An arginine on a surface loop, flanked by helices, was the landmark of this site on gacD, a Rho GTPase-activating protein from Dictyostelium discoideum. The binder was an antibody Fv. All structures and binding effects here came from computation, not measurement.

Target sequence: APFSSATLSFINIFKIITALKKTNAIETEGLFRVNGNAESVRSLWLMLNNVQEAIPVDGNSSAHDLAGLLKLYLRESKFPLVPLELFTSPAVPATIDEARVFVEEKLPTENVRVLSYLIEYLEQVSLKSSINKMNPIGLGVCFAPNILRSVNTNPSNPQFQVHMTNIQSHCNFITLLIENRLKIF

Starting Fv: VH: EVQLVESGGGVVQPGRSLRLSCSASGFTFSDYAMSWVRQAPGKGLEWVAYISGSGVANYYPDSVKGRFTISRDNSKNTLFLQMDSLRPEDTGVYFCARDQPYMESLSYFDYWGQGTPVTVSS VL: DIQMTQSPSSLSASVGDRVTITCRASQDISYFLTWYQQTPGKAPKLLIYTASVLQSGVPSRFSGSGSGTDYTFTISSLQPEDIATYYCQQYQSYPWTFGQGTKLQIT

The two are predicted to dock like this:
């Protein structure tokens, strides 16, 4: 396969966000909305899978390439950060209280740690929205399909199809987490 | 050079089916989401189907949901649209469009084919 | 569904004129907006994405701006090859929808 599945880990999310911070990506207009260069993102992906240390940040890495890497890592990790299967009961959280219960009682502890760290960075990005033009709704749109995925990736599976019919509620959930991070985590 | 070539359009009676194909070249096909967009005669554009690069996610507007099925064969660089239970209002030119890499919720189309006409009438 | 309304529906202008087309969304689309050009008998061509970023190879006379629900497309000095129908499209939320189009003609 062109991409090997990576195991989702706090260390890898930490490496990518550290690289974003070192490049001062938070001040980049359209961060996470504007595409990175596909070849550059692919190169960074291969480095992440084969390099045990920090992601090197040099003059060839752009904020958009690192942003693309973060989304790609979340999307291509073997197990999703938030499995859609957890929403069968209860439904997708729509209120602060529902989100808090989900995080406290449904999502595994390590996934909560990774999600909290990611949402904290997205909150920081949104607080600079006058510069970067990325508010919580925009970030929710960009991140929902990368964070919320089915464990089963077979497109013929009826269970997968059912979970994909509610994409707006997924975007709303991520937006809710960004807007209310301190009340939820 | 990115190229998208549609085929399979034609004239059919209401209630019948058509299968459209789109042959892609000049880029790594599996890296990109793909869409079908249609245009009724003398009218504007309407998005009708989306499929992610891996093929695991697909979306449709209510106007075609349950009747149209998008699919892809990444080994042959080919996109498909199966159109069942066709109606006169499905008449139009159907464009194959390259969507965005690596992002399933962001959908805008940087390259388009020339389109294949579909006419649904008695 | 997010409805996209373009204004005007048609427009006549002379070579060299500044042309402005607007697009209004029924709800906040947070810069998730593209502009396409469709010359008669041809497929649409992407001009601008994320409200204001020019696609590679698009002449600098084309520009886009706006925020929230209100977006503007501008041709700073109209050229004969710019005769086309122009469409906006939102990609903030499913289903992705287009404006009804603006037909641009030379007087």
């Amino acid at each position: 396969a062109p991409f090997s599945s990576a195991t989702l880990s706090f260390i890898n999310i930490f490496k990518i966000i550290t690289a974003l911070k070192k490049t001062n990506a938070i001040e980049t207009e359209g961060l996470f909305r504007v595409n990175g260069n596909a070849e550059s993102v692919r190169s960074l992906w291969l480095m992440l899978n084969n390099v045990q240390e920090a992601i090197p940040v040099d003059g060839n890495s752009s904020a958009h390439d690192l942003a693309g890497l973060l989304k790609l890592y979340l999307r291509e990790s073997k197990f999703p950060l938030v499995p859609l299967e957890l929403f069968t009961s209860p439904a997708v959280p729509a209120t602060i209280d529902e989100a808090r219960v989900f995080v406290e009682e449904k999502l595994p502890t390590e996934n909560v740690r990774v999600l909290s760290y990611l949402i904290e960075y997205l909150e920081q990005v949104s607080l600079k929205s006058s510069i970067n033009k990325m508010n919580p709704i925009g970030l929710g749109v960009c991140f929902a399909p990368n964070i919320l995925r089915s464990v089963n990736t077979n497109p013929s599976n009826p269970q997968f199809q059912v979970h994909m019919t509610n994409i707006q509620s997924h975007c709303n959930f991520i937006t809710l987490l960004i807007e209310n991070r301190l009340k939820i985590f | 050079e990115v190229q998208l070539v549609e085929s399979g359009g034609g004239v059919v009676q209401p209630g019948r089916s058509l299968r459209l194909s789109c042959s892609a070249s000049g880029f790594t096909f599996s890296d990109y989401a793909m869409s079908w967009v249609r245009q009724a005669p003398g009218k504007g554009l309407e998005w009708v189907a989306y499929i992610s690069g891996s093929g695991v996610a697909n979306y449709y507007p209510d106007s075609v949901k349950g009747r149209f099925t998008i699919s892809r064969d990444n080994s042959k660089n080919t996109l498909f649209l199966q159109m069942d239970s066709l109606r006169p209002e499905d008449t139009g030119v159907y464009f194959c469009a390259r969507d965005q890499p690596y992002m399933e919720s962001l959908s805008y189309f940087d390259y388009w084919g020339q389109g294949t006409p579909v006419t649904v009438s008695s | 569904d997010i409805q996209m309304t373009q204004s005007p529906s048609s427009l006549s202008a002379s070579v060299g004129d500044r042309v402005t087309i607007t697009c209004r969304a029924s709800q906040d689309i947070s810069y998730f907006l593209t502009w396409y050009q469709q010359t008669p008998g041809k497929a649409p061509k992407l001009l601008i994405y994320t409200a204001s970023v020019l696609q590679s190879g698009v002449p600098s006379r084309f520009s886009g701006s706006g925020s929230g629900t209100d977006y503007t497309f501008t041709i700073s000095s109209l050229q004969p090859e710019d005769i086309a129908t122009y469409y906006c499209q939102q990609y903030q939320s499913y289903p992705w929808t287009f404006g009804q189009g603006t037909k641009l003609q030379i007087t």

Binder residues carry H: or L: for the heavy or light chain, numbered sequentially along each, while target residues have no prefix. At the start, the light chain lay against that arginine, Arg33, and CDR-H3 reached from Asn35 to the helices bearing Lys71 and Cys142. Each step made a substitution in the best design so far, called the reference.

With L:Val53Gly in place, predicted binding was about the same as for the reference. This CDR-L2 valine had no steady contact with the target, so there may have been little to lose. The glycine variant could not be placed with confidence, however, and valine stayed.

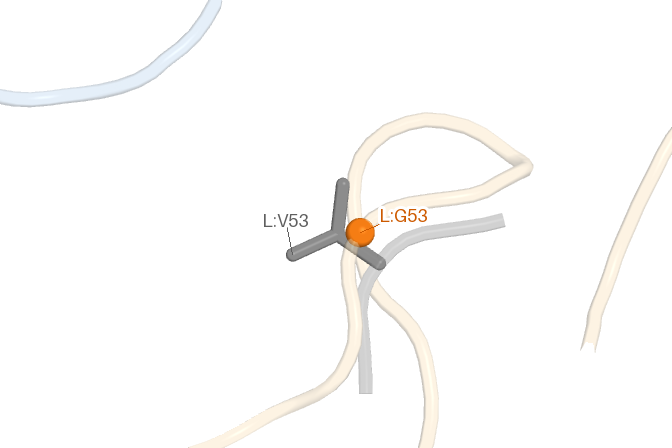
L:Val53Gly, with the old side chain in gray and the new in orange; target residues, blue in the close-ups, were too distant to draw here. These views use one predicted model apiece and draw its polar contacts as dashes; the text follows the consensus of the predictions, so the two can differ.

Set against the reference, H:Tyr32Lys was predicted to be the inferior binder. The CDR-H1 tyrosine had only grazed Ala38, and the lysine variant gave no reliable pose, so the contacts left the decline unexplained.

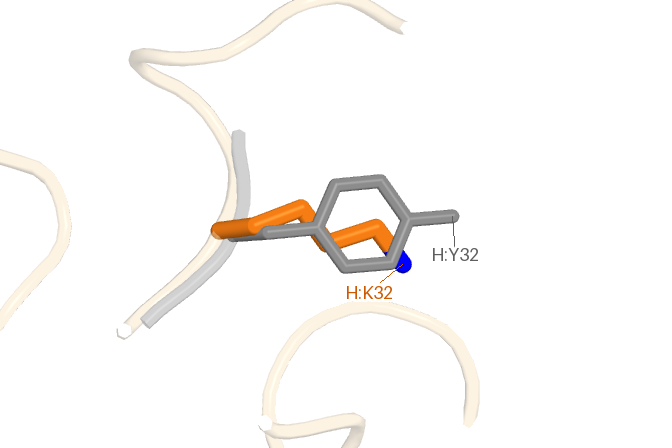
H:Tyr32Lys, with the old binder laid onto the new pose and no target residue near enough to draw.

The modelled grip of L:Val53Met neither tightened nor loosened. Methionine brushed Glu29 and Val34, where valine had made no lasting contact. Changes elsewhere may have cancelled out: H:Thr28 gained a hydrogen bond to Arg42, for example, while H:Tyr59 slipped off Ile167. The reference was unchanged.

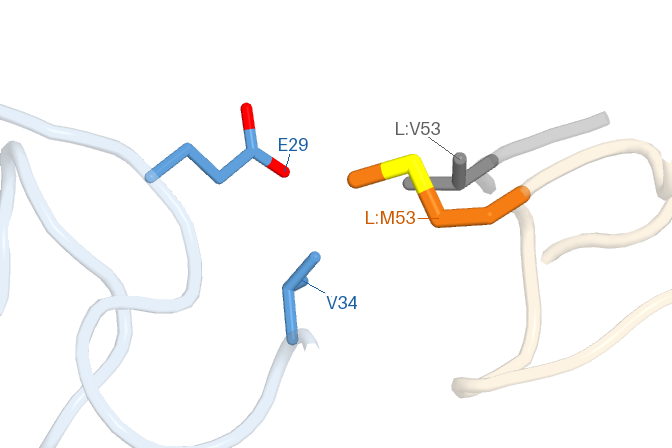
L:Val53Met beside Glu29 and Val34.

Following L:Val53Arg, predicted affinity increased. Arginine packed against Val34, plausibly because its long hydrocarbon stem reached farther than valine could. L:Ser30 also gained a backbone hydrogen bond to Arg33, while H:Val56 lost touch with Phe160. This variant became the reference.

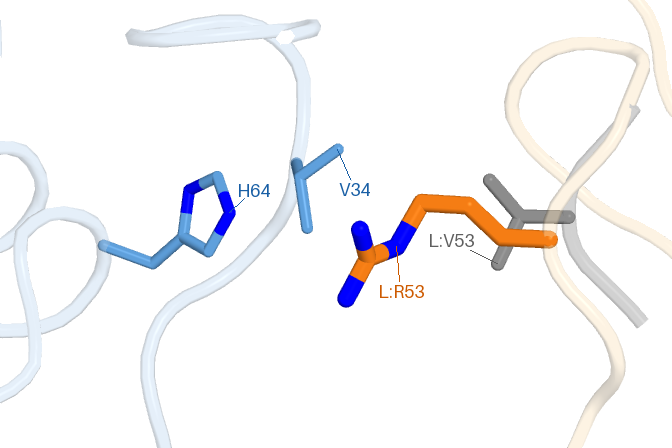
L:Val53Arg with Val34 and His64.

In silico, the affinity of L:Phe32Asn declined sharply. The CDR-L1 phenylalanine had rested against Arg33, Gly138, Val141 and Cys142, bridging the arginine's loop and a neighbouring helix. A small, polar asparagine probably could not cover that largely nonpolar patch, though no dependable pose emerged to confirm it.

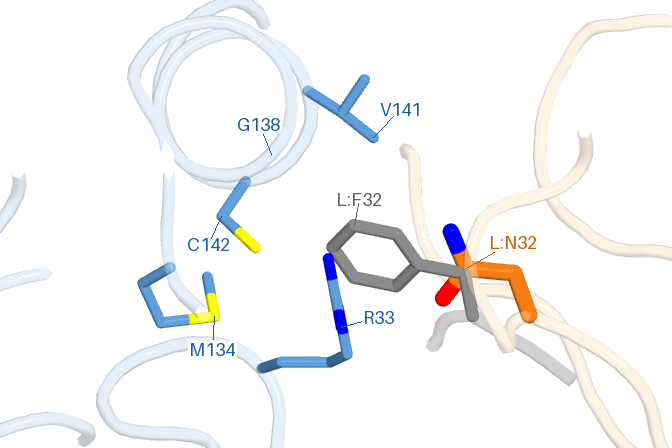
L:Phe32Asn among Arg33, Gly138, Val141 and Cys142.

With H:Tyr108Phe, computed binding was far weaker than for the reference. This CDR-H3 tyrosine had only skimmed Asn35, too little contact to explain the loss. Phenylalanine lacks just the hydroxyl, which may have helped hold the antibody loop in shape, but the variant's pose was uncertain.

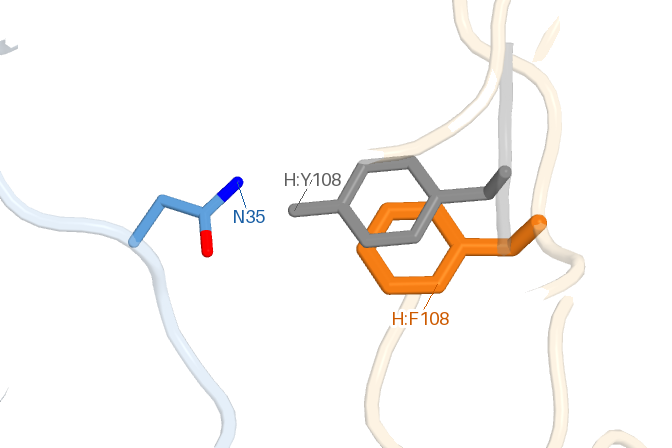
H:Tyr108Phe near Asn35.

Compared with the reference, L:Arg53Ser was far inferior in predicted binding. Arginine had leaned on Val34, and the serine variant had no convincing placement. A shorter reach may have contributed, although one contact hardly accounted for so large a drop. Arginine stayed.

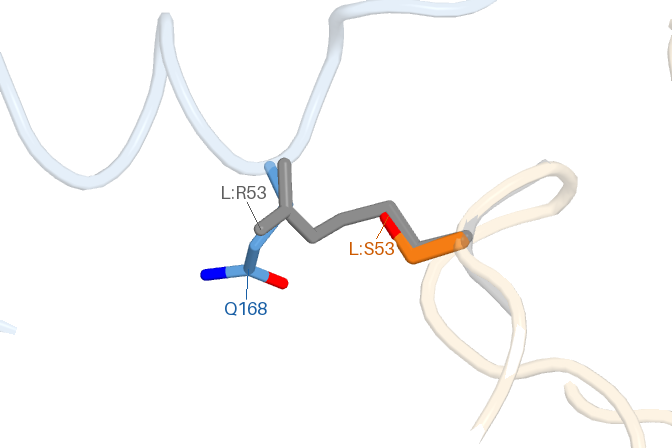
L:Arg53Ser, with the old binder laid onto the new pose and Gln168 drawn.

The predicted grip of H:Met103Trp tightened greatly. In the reference, this CDR-H3 methionine lay against Asn35 and Lys71. Tryptophan instead settled against Ala38, Val41, Gly68 and Leu72 and made a backbone hydrogen bond to Asn146. Its broad ring probably suited a surface where small alanine and glycine left room beside larger hydrophobic residues.

Its neighbours adjusted too. H:Glu104 traded contact with Pro145 for packing on Asn35 and a salt bridge to Lys71, while H:Tyr102 gave up Ala38 and Val41 and hydrogen-bonded to Glu76. The substitution was carried forward.

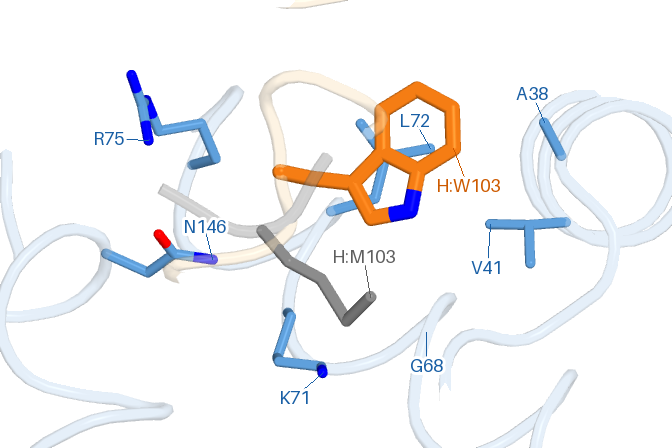
H:Met103Trp among Ala38, Val41, Gly68, Lys71, Leu72 and Asn146.

After H:Leu106Gln, computed affinity decreased. Leucine had lightly touched Arg33 and Asn35. Glutamine packed against Arg33 and formed hydrogen bonds to Asn35 and the target's backbone at Phe32 and Arg33. Polar groups must shed water to make such bonds, and these may not have repaid that cost. Among other shifts, L:Phe32 lost Gly138 and H:Val56 lost Thr153. Leucine was retained.

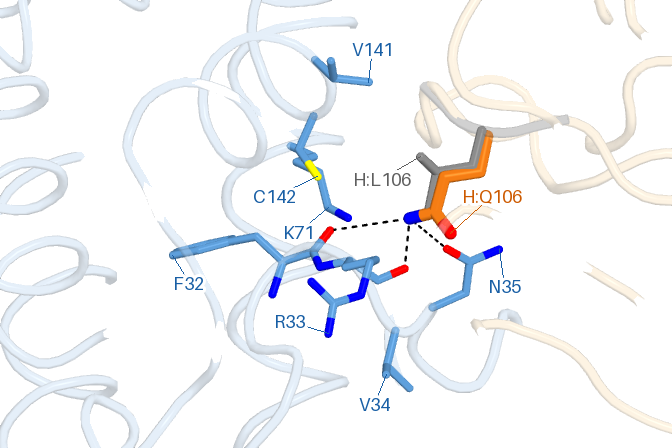
H:Leu106Gln beside the target's Phe32, Arg33, Val34 and Asn35.

In silico, the affinity of H:Ser105Gly improved over the reference. Serine had hydrogen-bonded to the backbone of Cys142 and pressed against Cys142 and Pro145, whereas glycine only grazed those two and Val141. Next door, however, H:Glu104 gained a backbone hydrogen bond to Lys71. Glycine's small size and backbone freedom may have let CDR-H3 seat more comfortably. This variant became the reference.

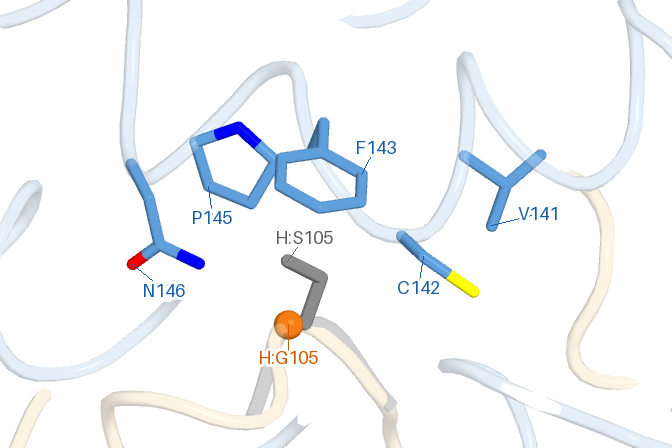
H:Ser105Gly with Val141, Cys142, Pro145 and Asn146.

With L:Pro95Tyr in place, expected binding was about the same. Neither residue made steady contact with the target from this CDR-L3 position. Nearby, L:Gln92 picked up Ile137 and L:Tyr94 engaged Gln168, while H:Tyr102 lost its packing on Glu76. With no clear net benefit, proline stayed.

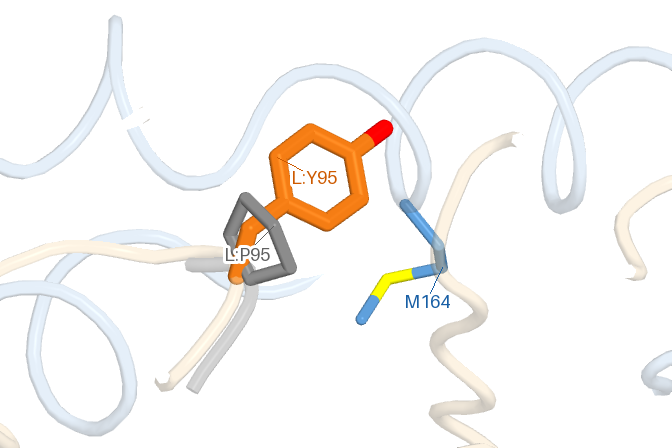
L:Pro95Tyr with Met164.

Set against the reference, H:Pro101Ala was predicted to bind far more weakly. Proline had made only glancing contact with Asn35 and Ala38, and the alanine variant could not be positioned reliably. Because its ring restricts the backbone, proline may have been bracing CDR-H3 for the interface residues that followed it.

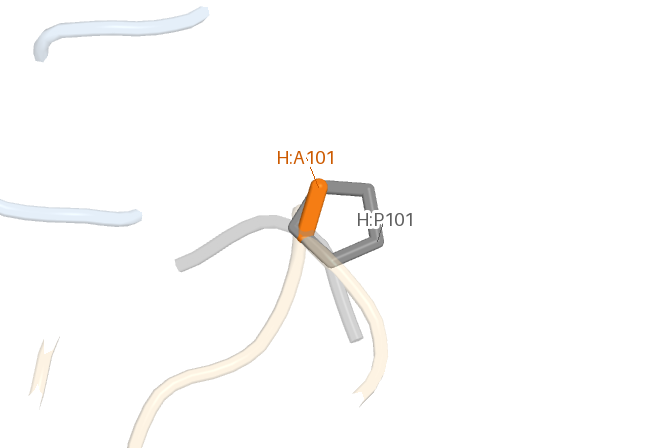
H:Pro101Ala, with the old binder laid onto the new pose and no target residue within drawing range.

The modelled grip of L:Arg53Ile was essentially unchanged. Isoleucine packed against Val34 as arginine had, suggesting that a positive charge was not essential here. New contacts from H:Thr28 to Arg42 and from H:Val56 to Pro155 brought no evident advantage, and arginine remained.

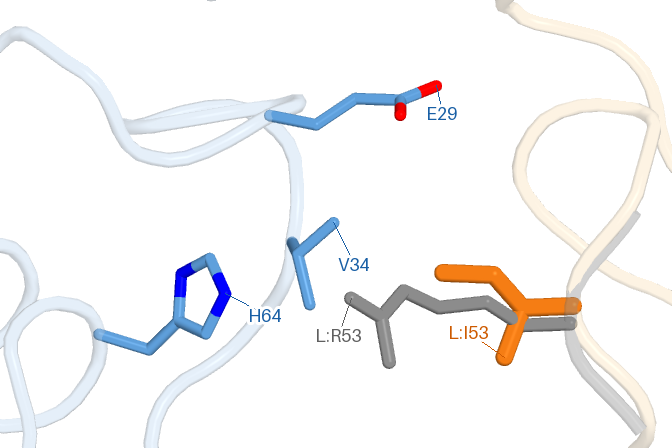
L:Arg53Ile with Glu29, Val34 and His64.

Following L:Arg53Tyr, predicted affinity decreased. Tyrosine kept the packing on Val34 and added a hydrogen bond to the backbone of Glu29. Elsewhere, H:Trp103 gained contact with Arg42, but L:Ser93 lost its hydrogen bond to Gln168. Accommodating the rigid ring may have shifted the light chain unfavorably, and the substitution was dropped.

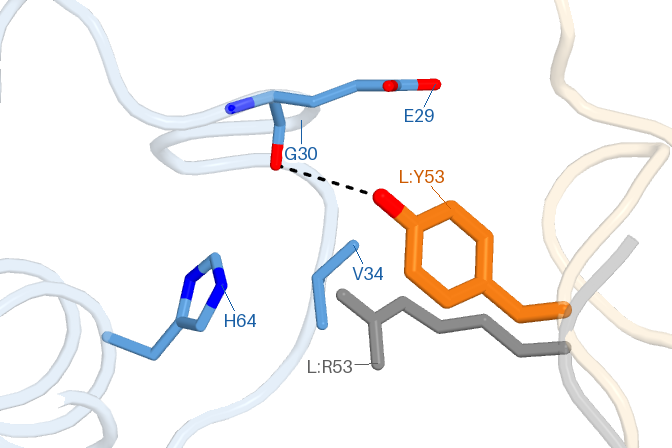
L:Arg53Tyr with Glu29, Gly30, Val34 and His64.

The best design overall was L:Val53Arg + H:Met103Trp + H:Ser105Gly. It was predicted to bind far better than the start, with a confidently modelled interface.

Final Fv: VH: EVQLVESGGGVVQPGRSLRLSCSASGFTFSDYAMSWVRQAPGKGLEWVAYISGSGVANYYPDSVKGRFTISRDNSKNTLFLQMDSLRPEDTGVYFCARDQPYWEGLSYFDYWGQGTPVTVSS VL: DIQMTQSPSSLSASVGDRVTITCRASQDISYFLTWYQQTPGKAPKLLIYTASRLQSGVPSRFSGSGSGTDYTFTISSLQPEDIATYYCQQYQSYPWTFGQGTKLQIT

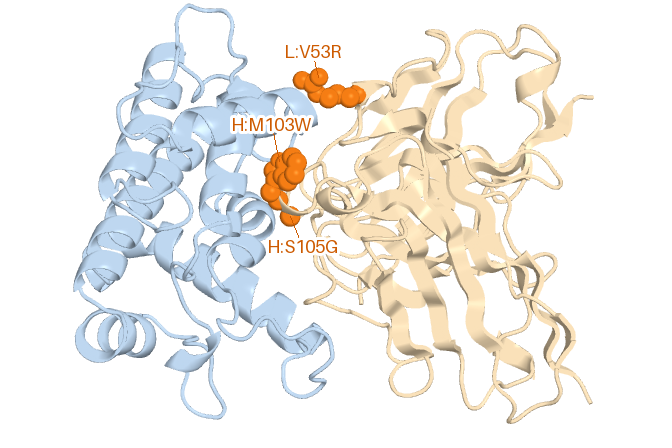
The final complex, with the target pale blue, the binder pale orange and side chains that differ from the start as orange spheres.

Against this target, the predictions favored two aromatic anchors: tryptophan at H:103 on Ala38, Val41, Gly68 and Leu72, and phenylalanine at L:32 between Arg33 and the Val141 helix. Polar contacts surrounded them, though these positions were never varied: salt bridges from H:Asp31 to Arg42 and H:Glu104 to Lys71, and hydrogen bonds from H:Gln100 to Asn35, H:Tyr102 to Glu76 and L:Ser93 to Gln168.

The predictions also favored glycine over serine at H:105, and arginine or isoleucine against Val34 at L:53, where serine fared poorly. They argued against replacing H:Tyr32, H:Pro101 or H:Tyr108 merely because these made little contact. They also disfavored glutamine at H:106 and tyrosine at L:53, where new hydrogen bonds came with weaker computed binding.